Scientist: The target is human RNA-binding protein 26 (RBM26), with the sequence: TKLELRKVPPELNNISKLNEHFSRFGTLVNLQVAYNGDPEGALIQFATYEEAKKAISSTEAVLNNRFIKVYWHRE

The starting antibody Fv is: VH: QVQLQESGAGLVKPSETLSLTCGVAGGSFSNYDWSWIRQPPGKGLEWIGEIYHSGSTNYNPSLKSRVTISVDTSKSQFSLKLSSVTAADTAVYYCARSPWYSYNDGGWFDYWGQGTLVTVSS VL: DIQMTQSPSILSASVGDRVTITCRASQSIDSTLAWYQQKPGKAPTLVIYDASSLESGVPSRFSGTESGTEFTLTISSLQPDDFATYYCQQYTRYPLTFGQGTKLEIK

In silico complex, binder last:
């Protein structure tokens, strides 16, 4: 249910902007910026797997930046 | 296969607007980013900007105040306007296609038009 | 902005030679780098994407490798058709940027 972002420009890596993009795919239960000490990283957690799958399968660029990368999070 | 063709005036006066159109044939217009790239005579390549079929754009900051890229999906065309041109804008202008299938794909240019020279001269 | 610096600017070589062209990024770009070939009066054509993946139709004598921020295009046995100018391009971050080019000439 968790997605990990990489290469988010640090000046745009904030909760408000990321929530605006990802909330359209489902209910967010966790959102962390600068994840794991990486100023370009973020963690996005949806309530369900299906919502997370919908988000990672989207071709809608995060923050209008197609080079922001979206991966399944691994514990 | 997909074919890209630039068209527009080859001579533009200083301070006026450079205007080009790229026609796309032989392939899908959707799921790609479409770019303009230029090359001054005898020099290297400069990315001008891109447009996604939804109309979303990204521009090179060095040109952003003067650049407008637009798309007409019904005609499979996209265009470039560059305002307030000077002799420094003389270049061969290319349109090019970049794949965009997923968040972790794309960014290279797999098809290019033949290029069109635009000369800025009084 | 990520600057891409190519070396050498001009490379003279003979048919059959093994040649290498280098592109250095001013910061880390992972493997998000492409190589293009451009002949006089023609548009660039894609040779390599993702640093080492050969584009369809490109001869196997072309290869790409990377080490840190340094990327290398290698032609293992130079053919007459390979004399051209080569450009690298990064696609890690906006703006997309190209190296200044390496002209490969017949000796």
């Amino acid at each position: 249910t968790k997605l990990e972002l990489r290469k988010v420009p640090p000046e745009l890596n904030n909760i408000s902007k990321l929530n605006e993009h990802f909330s359209r795919f489902g209910t967010l239960v966790n959102l962390q910026v600068a994840y794991n000490g990486d100023p370009e990283g973020a963690l996005i957690q949806f309530a369900t797997y299906e919502e997370a799958k919908k988000a990672i399968s989207s071709t809608e660029a995060v923050l209008n930046n197609r080079f922001i990368k979206v991966y399944w999070h691994r514990e | 296969q997909v074919q890209l063709q630039e068209s527009g005036a080859g001579l533009v006066k200083p301070s006026e607007t450079l205007s080009l159109t790229c026609g796309v044939a032989g392939g899908s217009f959707s799921n790609y980013d479409w770019s303009w790239i230029r090359q001054p005579p005898g020099k290297g390549l400069e990315w001008i900007g891109e447009i996604y079929h939804s109309g979303s754009t990204n521009y090179n900051p060095s040109l952003k105040s003067r650049v407008t890229i637009s798309v007409d999906t019904s005609k499979s065309q996209f265009s470039l306007k560059l305002s307030s041109v000077t002799a420094a804008d003389t270049a061969v202008y290319y349109c090019a296609r970049s794949p965009w299938y997923s968040y972790n794909d794309g960014g290279w240019f797999d098809y290019w038009g033949q290029g069109t020279l635009v000369t800025v001269s009084s | 902005d990520i600057q891409m610096t190519q070396s050498p600017s001009i490379l003279s070589a003979s048919v059959g030679d093994r040649v290498t062209i280098t592109c250095r990024a001013s910061q880390s770009i992972d493997s998000t780098l492409a190589w293009y070939q451009q002949k006089p009066g023609k548009a660039p054509t894609l040779v390599i994407y993702d640093a080492s993946s050969l584009e369809s139709g490109v001869p196997s004598r072309f290869s790409g490798t990377e080490s840190g921020t340094e990327f290398t295009l290698t032609i293992s046995s130079l053919q007459p058709d390979d004399f051209a100018t080569y450009y690298c391009q990064q696609y890690t971050r906006y703006p997309l940027t190209f190296g200044q080019g390496t002209k490969l000439e017949i000796k």

Colleague: All structures and binding effects here are computed rather than measured, so they may be mistaken.

Scientist: With each chain numbered sequentially, the first step is light-chain Asp30Tyr, in CDR-L1. What happens?

Colleague: It is predicted to impair binding. Asp30 forms a salt bridge with target Lys7, which a neutral tyrosine cannot do. That loss is a plausible cause, though the variant has no reliable pose to inspect. The starting design remains the running best.

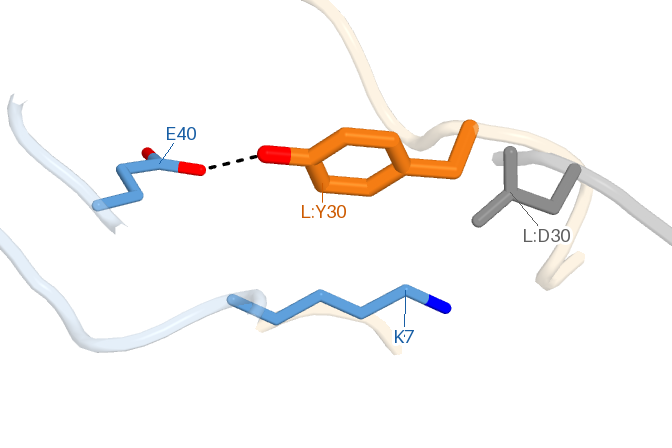
Light-chain Asp30Tyr beside target Lys7 and Glu40, with the old side chain gray, the new one orange and the target residues blue. The close-ups each come from a single predicted structure, whose polar contacts are dashed; some don't hold up in repeat predictions, and the text doesn't count them.

Scientist: What about heavy-chain Gly106Glu, in CDR-H3?

Colleague: That ranks worse and is dropped. The glycine only grazes target Arg66 and Phe67, and with glutamate the binding arrangement is uncertain. An acid near arginine sounds attractive, but a long, charged side chain may not fit this space.

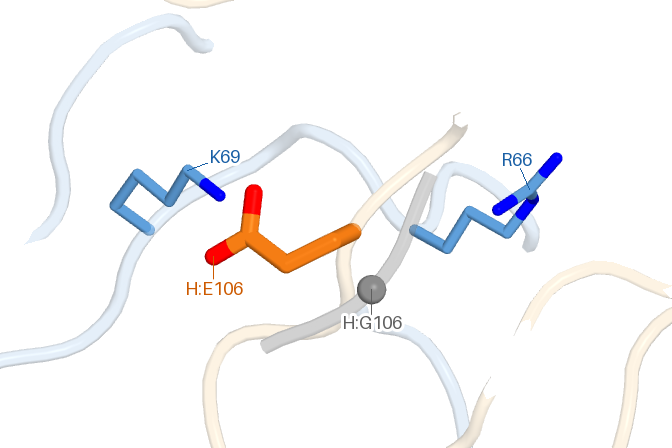
Heavy-chain Gly106Glu with target Arg66 and Lys69.

Scientist: And heavy-chain Gly106Thr, at the same position?

Colleague: This change is computed to be favorable and joins the running best. Threonine rests against target Arg66 and hydrogen-bonds to it, although heavy-chain Trp100 loses its hydrogen bond to the backbone of target Thr59. A short, neutral side chain with a hydroxyl seems to suit the gap.

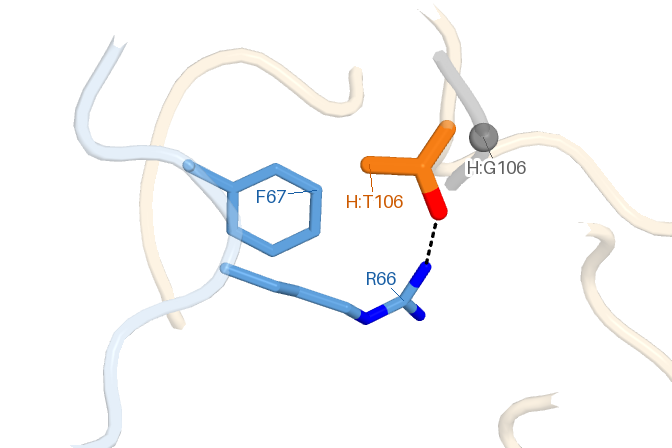
Heavy-chain Gly106Thr with target Arg66 and Phe67.

Scientist: How does light-chain Thr32Val, in CDR-L1, compare?

Colleague: It ranks about the same, so threonine stays. Both of these similarly sized residues merely brush target Lys7. Around that lysine, light-chain Thr92 trades packing for hydrogen bonds, while light-chain Asp30 loses its salt bridge. The gains and losses may cancel.

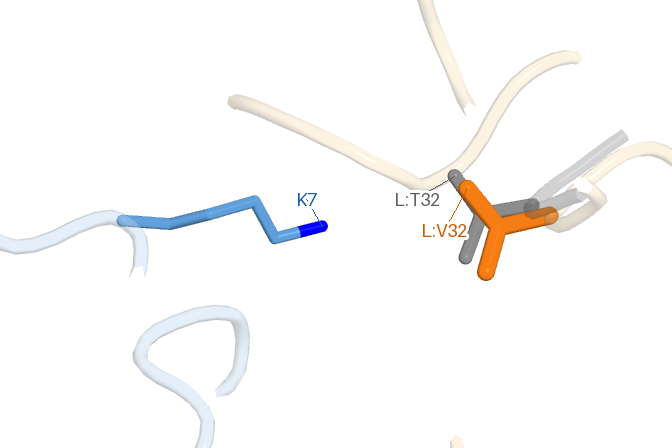
Light-chain Thr32Val with target Lys7.

Scientist: What does light-chain Thr32Trp do?

Colleague: It is predicted to improve binding and is carried forward. Where threonine hardly reaches the target, the broad indole lies against target Lys69. That contact may outweigh the apparent costs: heavy-chain Thr106 stops packing against target Arg66, and target Lys7 loses its packing with light-chain Thr92 and sits near the like charge of light-chain Arg93.

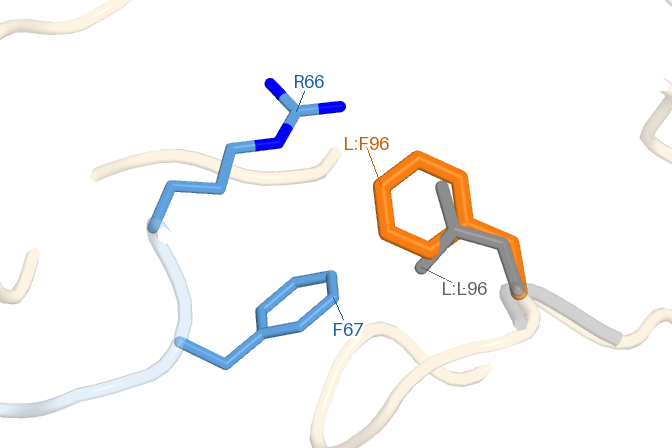
Light-chain Leu96Phe with target Arg66 and Phe67.

Scientist: Between those two changes at position 32 comes light-chain Leu96Phe, in CDR-L3. How does it compare with the running best at that step?

Colleague: It ranks far worse, so leucine is kept and the Thr32Trp design is built on it. Leu96 nestles against target Phe67, whereas the phenylalanine variant cannot be placed with confidence. A larger, rigid ring may crowd a contact that leucine already fills.

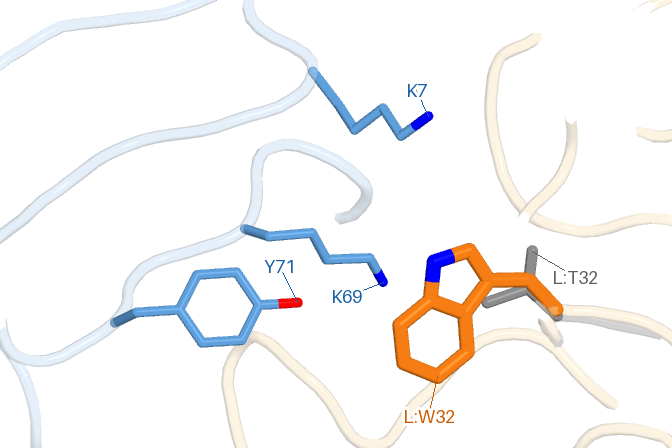
Light-chain Thr32Trp with target Lys7, Lys69 and Tyr71.

Scientist: Going on from the Thr32Trp design, how about heavy-chain Trp100Ile/light-chain Tyr94Val, in CDR-H3 and CDR-L3?

Colleague: The pair is computed to be strongly unfavorable and is set aside. Trp100 covers target Thr59, Ala61 and Arg66, and Tyr94 meets target Asn65 and Phe67. No dependable pose emerges for the variant. Smaller, branched side chains probably cover less of these surfaces, but neither change can be blamed alone.

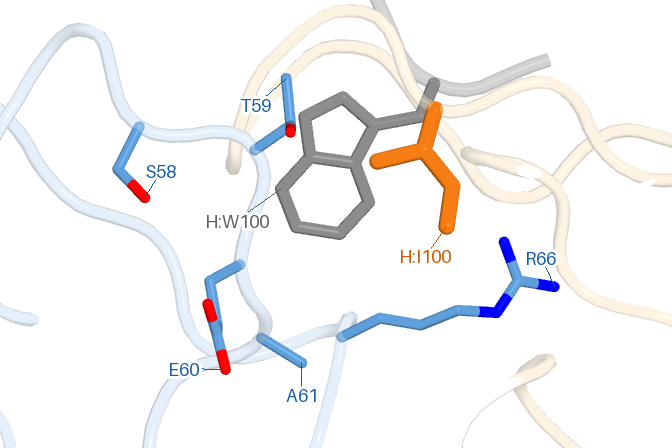
Heavy-chain Trp100Ile with target Ser58, Thr59, Glu60, Ala61 and Arg66.

Scientist: What comes of heavy-chain Tyr103Gln/light-chain Thr92Tyr, in those same loops?

Colleague: It ranks slightly worse, leaving the running best unchanged. Tyr103 spreads across target Ile56, Ser58, Glu60, Ala61, Val62 and Val70, and hydrogen-bonds to the Glu60 backbone. Glutamine packs over a narrower patch but bonds to the target backbone at Val62, Asn65, Arg66 and Ile68.

Tyr92 adds packing and a backbone hydrogen bond with target Lys7, while light-chain Asp30 loses its salt bridge. The new contacts may nearly repay the lost ones.

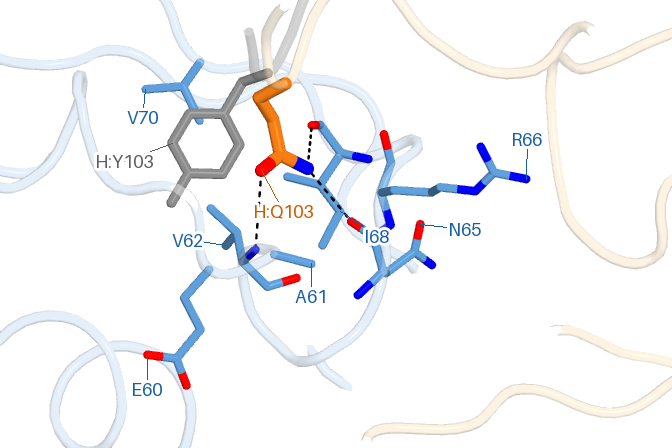
Heavy-chain Tyr103Gln with target residues including Glu60, Val62, Asn65, Arg66 and Ile68.

Scientist: And heavy-chain Trp100Phe/light-chain Thr92Asp?

Colleague: Together they are predicted to improve binding, and both enter the running best. Phenylalanine preserves the packing against target Thr59, Ala61 and Arg66. Where Thr92 only skims target Lys7, aspartate packs against it and forms a salt bridge. Heavy-chain Tyr103 also gains a backbone hydrogen bond to target Lys69, and heavy-chain Thr106 reaches target Phe67. The added charge pair is an appealing explanation, though this step does not isolate it.

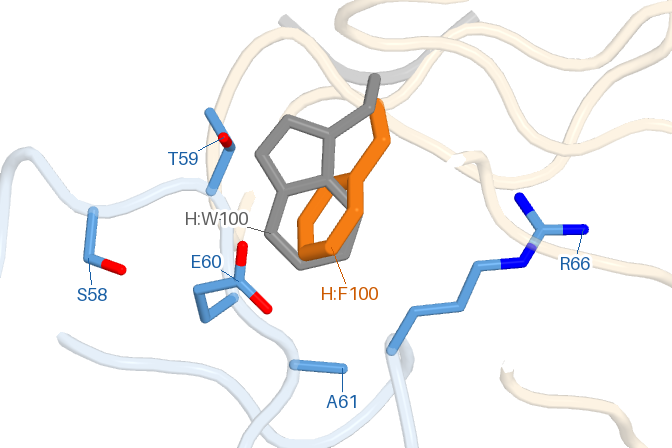
Heavy-chain Trp100Phe with target Ser58, Thr59, Glu60, Ala61 and Arg66.

Scientist: How does light-chain Tyr91Met/Asp92Thr, in CDR-L3, fare?

Colleague: It ranks far worse and is not kept. Methionine still contacts target Phe67, as tyrosine does, but threonine gives up the salt bridge and packing with target Lys7. Among other shifts, heavy-chain Ser98 loses its hydrogen bond to target Arg66. This fits a useful role for Asp92, although removing the aromatic ring could matter too.

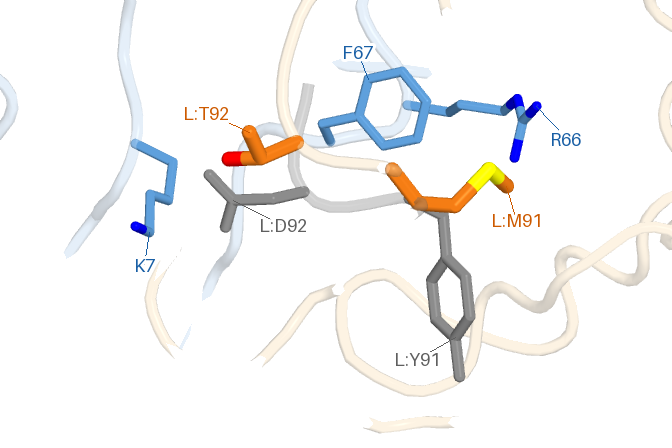
Light-chain Tyr91Met/Asp92Thr with target Lys7, Arg66 and Phe67.

Scientist: What is the effect of light-chain Asp30Lys?

Colleague: It is predicted to impair binding severely, so aspartate stays. A positive charge replaces a salt-bridge partner of target Lys7, and the resulting pose is uncertain. Repulsion may contribute, and since tyrosine also ranks worse here, the position appears to favor an acid.

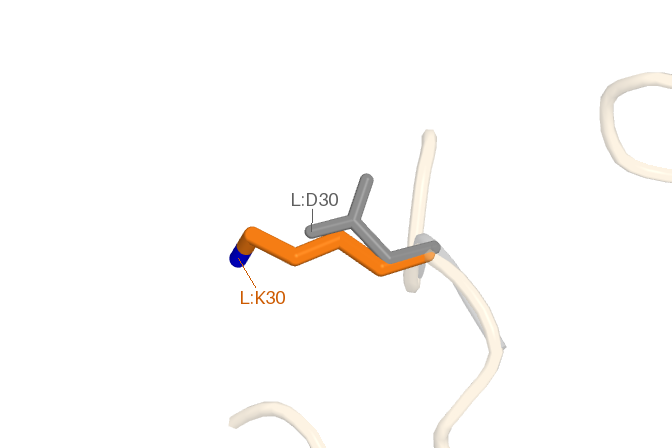
Light-chain Asp30Lys, with the old binder laid onto the new pose and no target residue close enough to draw.

Scientist: What about heavy-chain Asp33Arg/Asn104Tyr, in CDR-H1 and CDR-H3?

Colleague: That combination is computed to be highly unfavorable, and the running best stands. Asp33 makes a salt bridge with target Arg66, while Asn104 bonds to the backbone of target Val70 and leans on target Tyr71. The new contacts cannot be assigned reliably. Arginine facing arginine could repel, or the tyrosine could be too bulky.

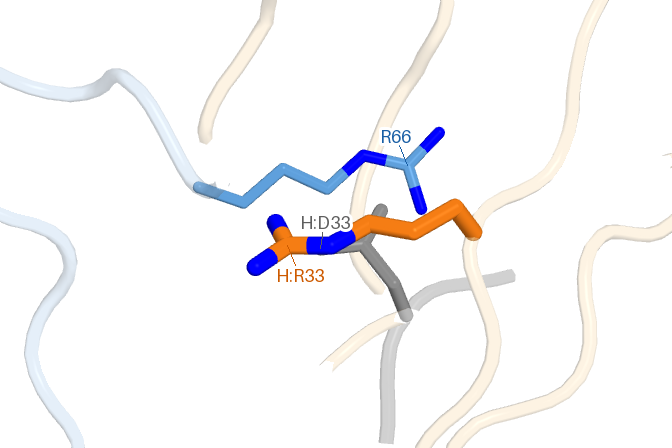
Heavy-chain Asp33Arg with target Arg66.

Scientist: And heavy-chain Asp33Tyr/Asn104Thr?

Colleague: This ranks far better and becomes the running best. Tyr33 lies against target Arg66 without the salt bridge, and Thr104 keeps the contact with target Tyr71 without the backbone hydrogen bond. Heavy-chain Asn31 gains packing against target Thr59. An aromatic ring can pair well with arginine's flat, charged end, but the contacts do not readily explain so large a gain, and the credit belongs to the pair.

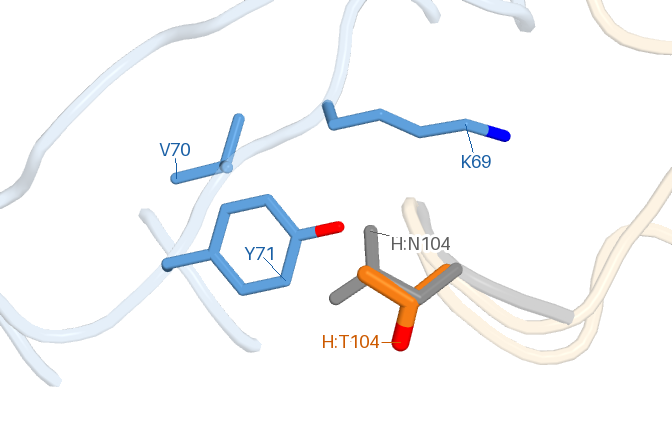
Heavy-chain Asn104Thr with target Lys69, Val70 and Tyr71.

Scientist: What happens with light-chain Trp32Arg/Asp92Trp?

Colleague: These changes are predicted to impair binding greatly, and neither is kept. Arg32 finds no lasting contact to replace the packing against target Lys69. Trp92 offers target Lys7 packing and a backbone hydrogen bond, but no salt bridge, and several heavy-chain contacts rearrange. Adding a positive charge and removing an acid probably suits this lysine-bearing patch poorly.

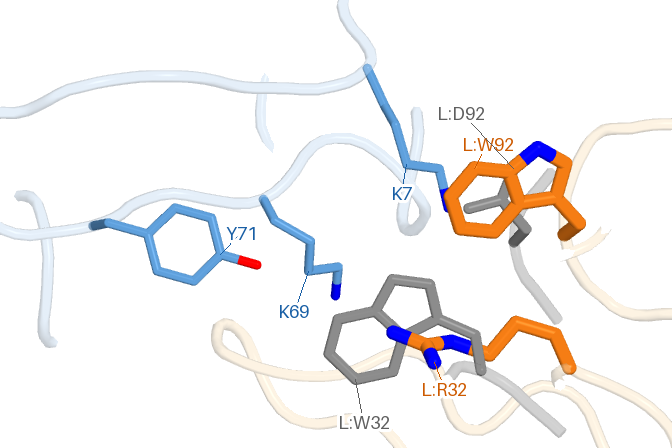
Light-chain Trp32Arg/Asp92Trp with target Lys7, Lys69 and Tyr71.

Scientist: Which design is best overall?

Colleague: The one carrying heavy-chain Asp33Tyr/Trp100Phe/Asn104Thr/Gly106Thr and light-chain Thr32Trp/Thr92Asp. It ranks far better than the start and has a confidently predicted interface. Its sequence is: VH: QVQLQESGAGLVKPSETLSLTCGVAGGSFSNYYWSWIRQPPGKGLEWIGEIYHSGSTNYNPSLKSRVTISVDTSKSQFSLKLSSVTAADTAVYYCARSPFYSYTDTGWFDYWGQGTLVTVSS VL: DIQMTQSPSILSASVGDRVTITCRASQSIDSWLAWYQQKPGKAPTLVIYDASSLESGVPSRFSGTESGTEFTLTISSLQPDDFATYYCQQYDRYPLTFGQGTKLEIK

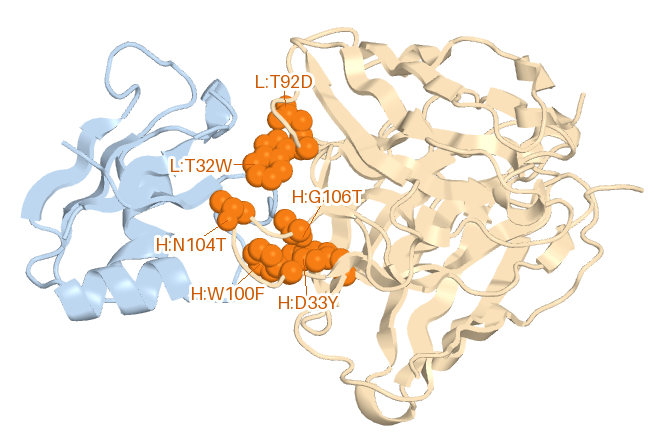
The whole final complex, with the target pale blue, the binder pale orange and the side chains that differ from the start as orange spheres.

Scientist: So what does this target want from a binder?

Colleague: The predictions favor surrounding target Arg66 with heavy-chain side chains of several kinds: aromatic Tyr33 and Phe100, acidic Glu50, and small hydroxyl-bearing Ser98 and Thr106. Heavy-chain Tyr103 supplies broad packing nearby, and compact Thr104 meets target Tyr71.

On the light chain, they favor acids at 30 and 92 for target Lys7, tryptophan at 32 for target Lys69, and Tyr91, Tyr94 and Leu96 around target Phe67. They disfavor losing the acid at light-chain 30, phenylalanine at light-chain 96 and glutamate at heavy-chain 106. Paired changes also argue, less directly, against arginine at heavy-chain 33 or light-chain 32, and against trading the interface's aromatic rings for aliphatic side chains.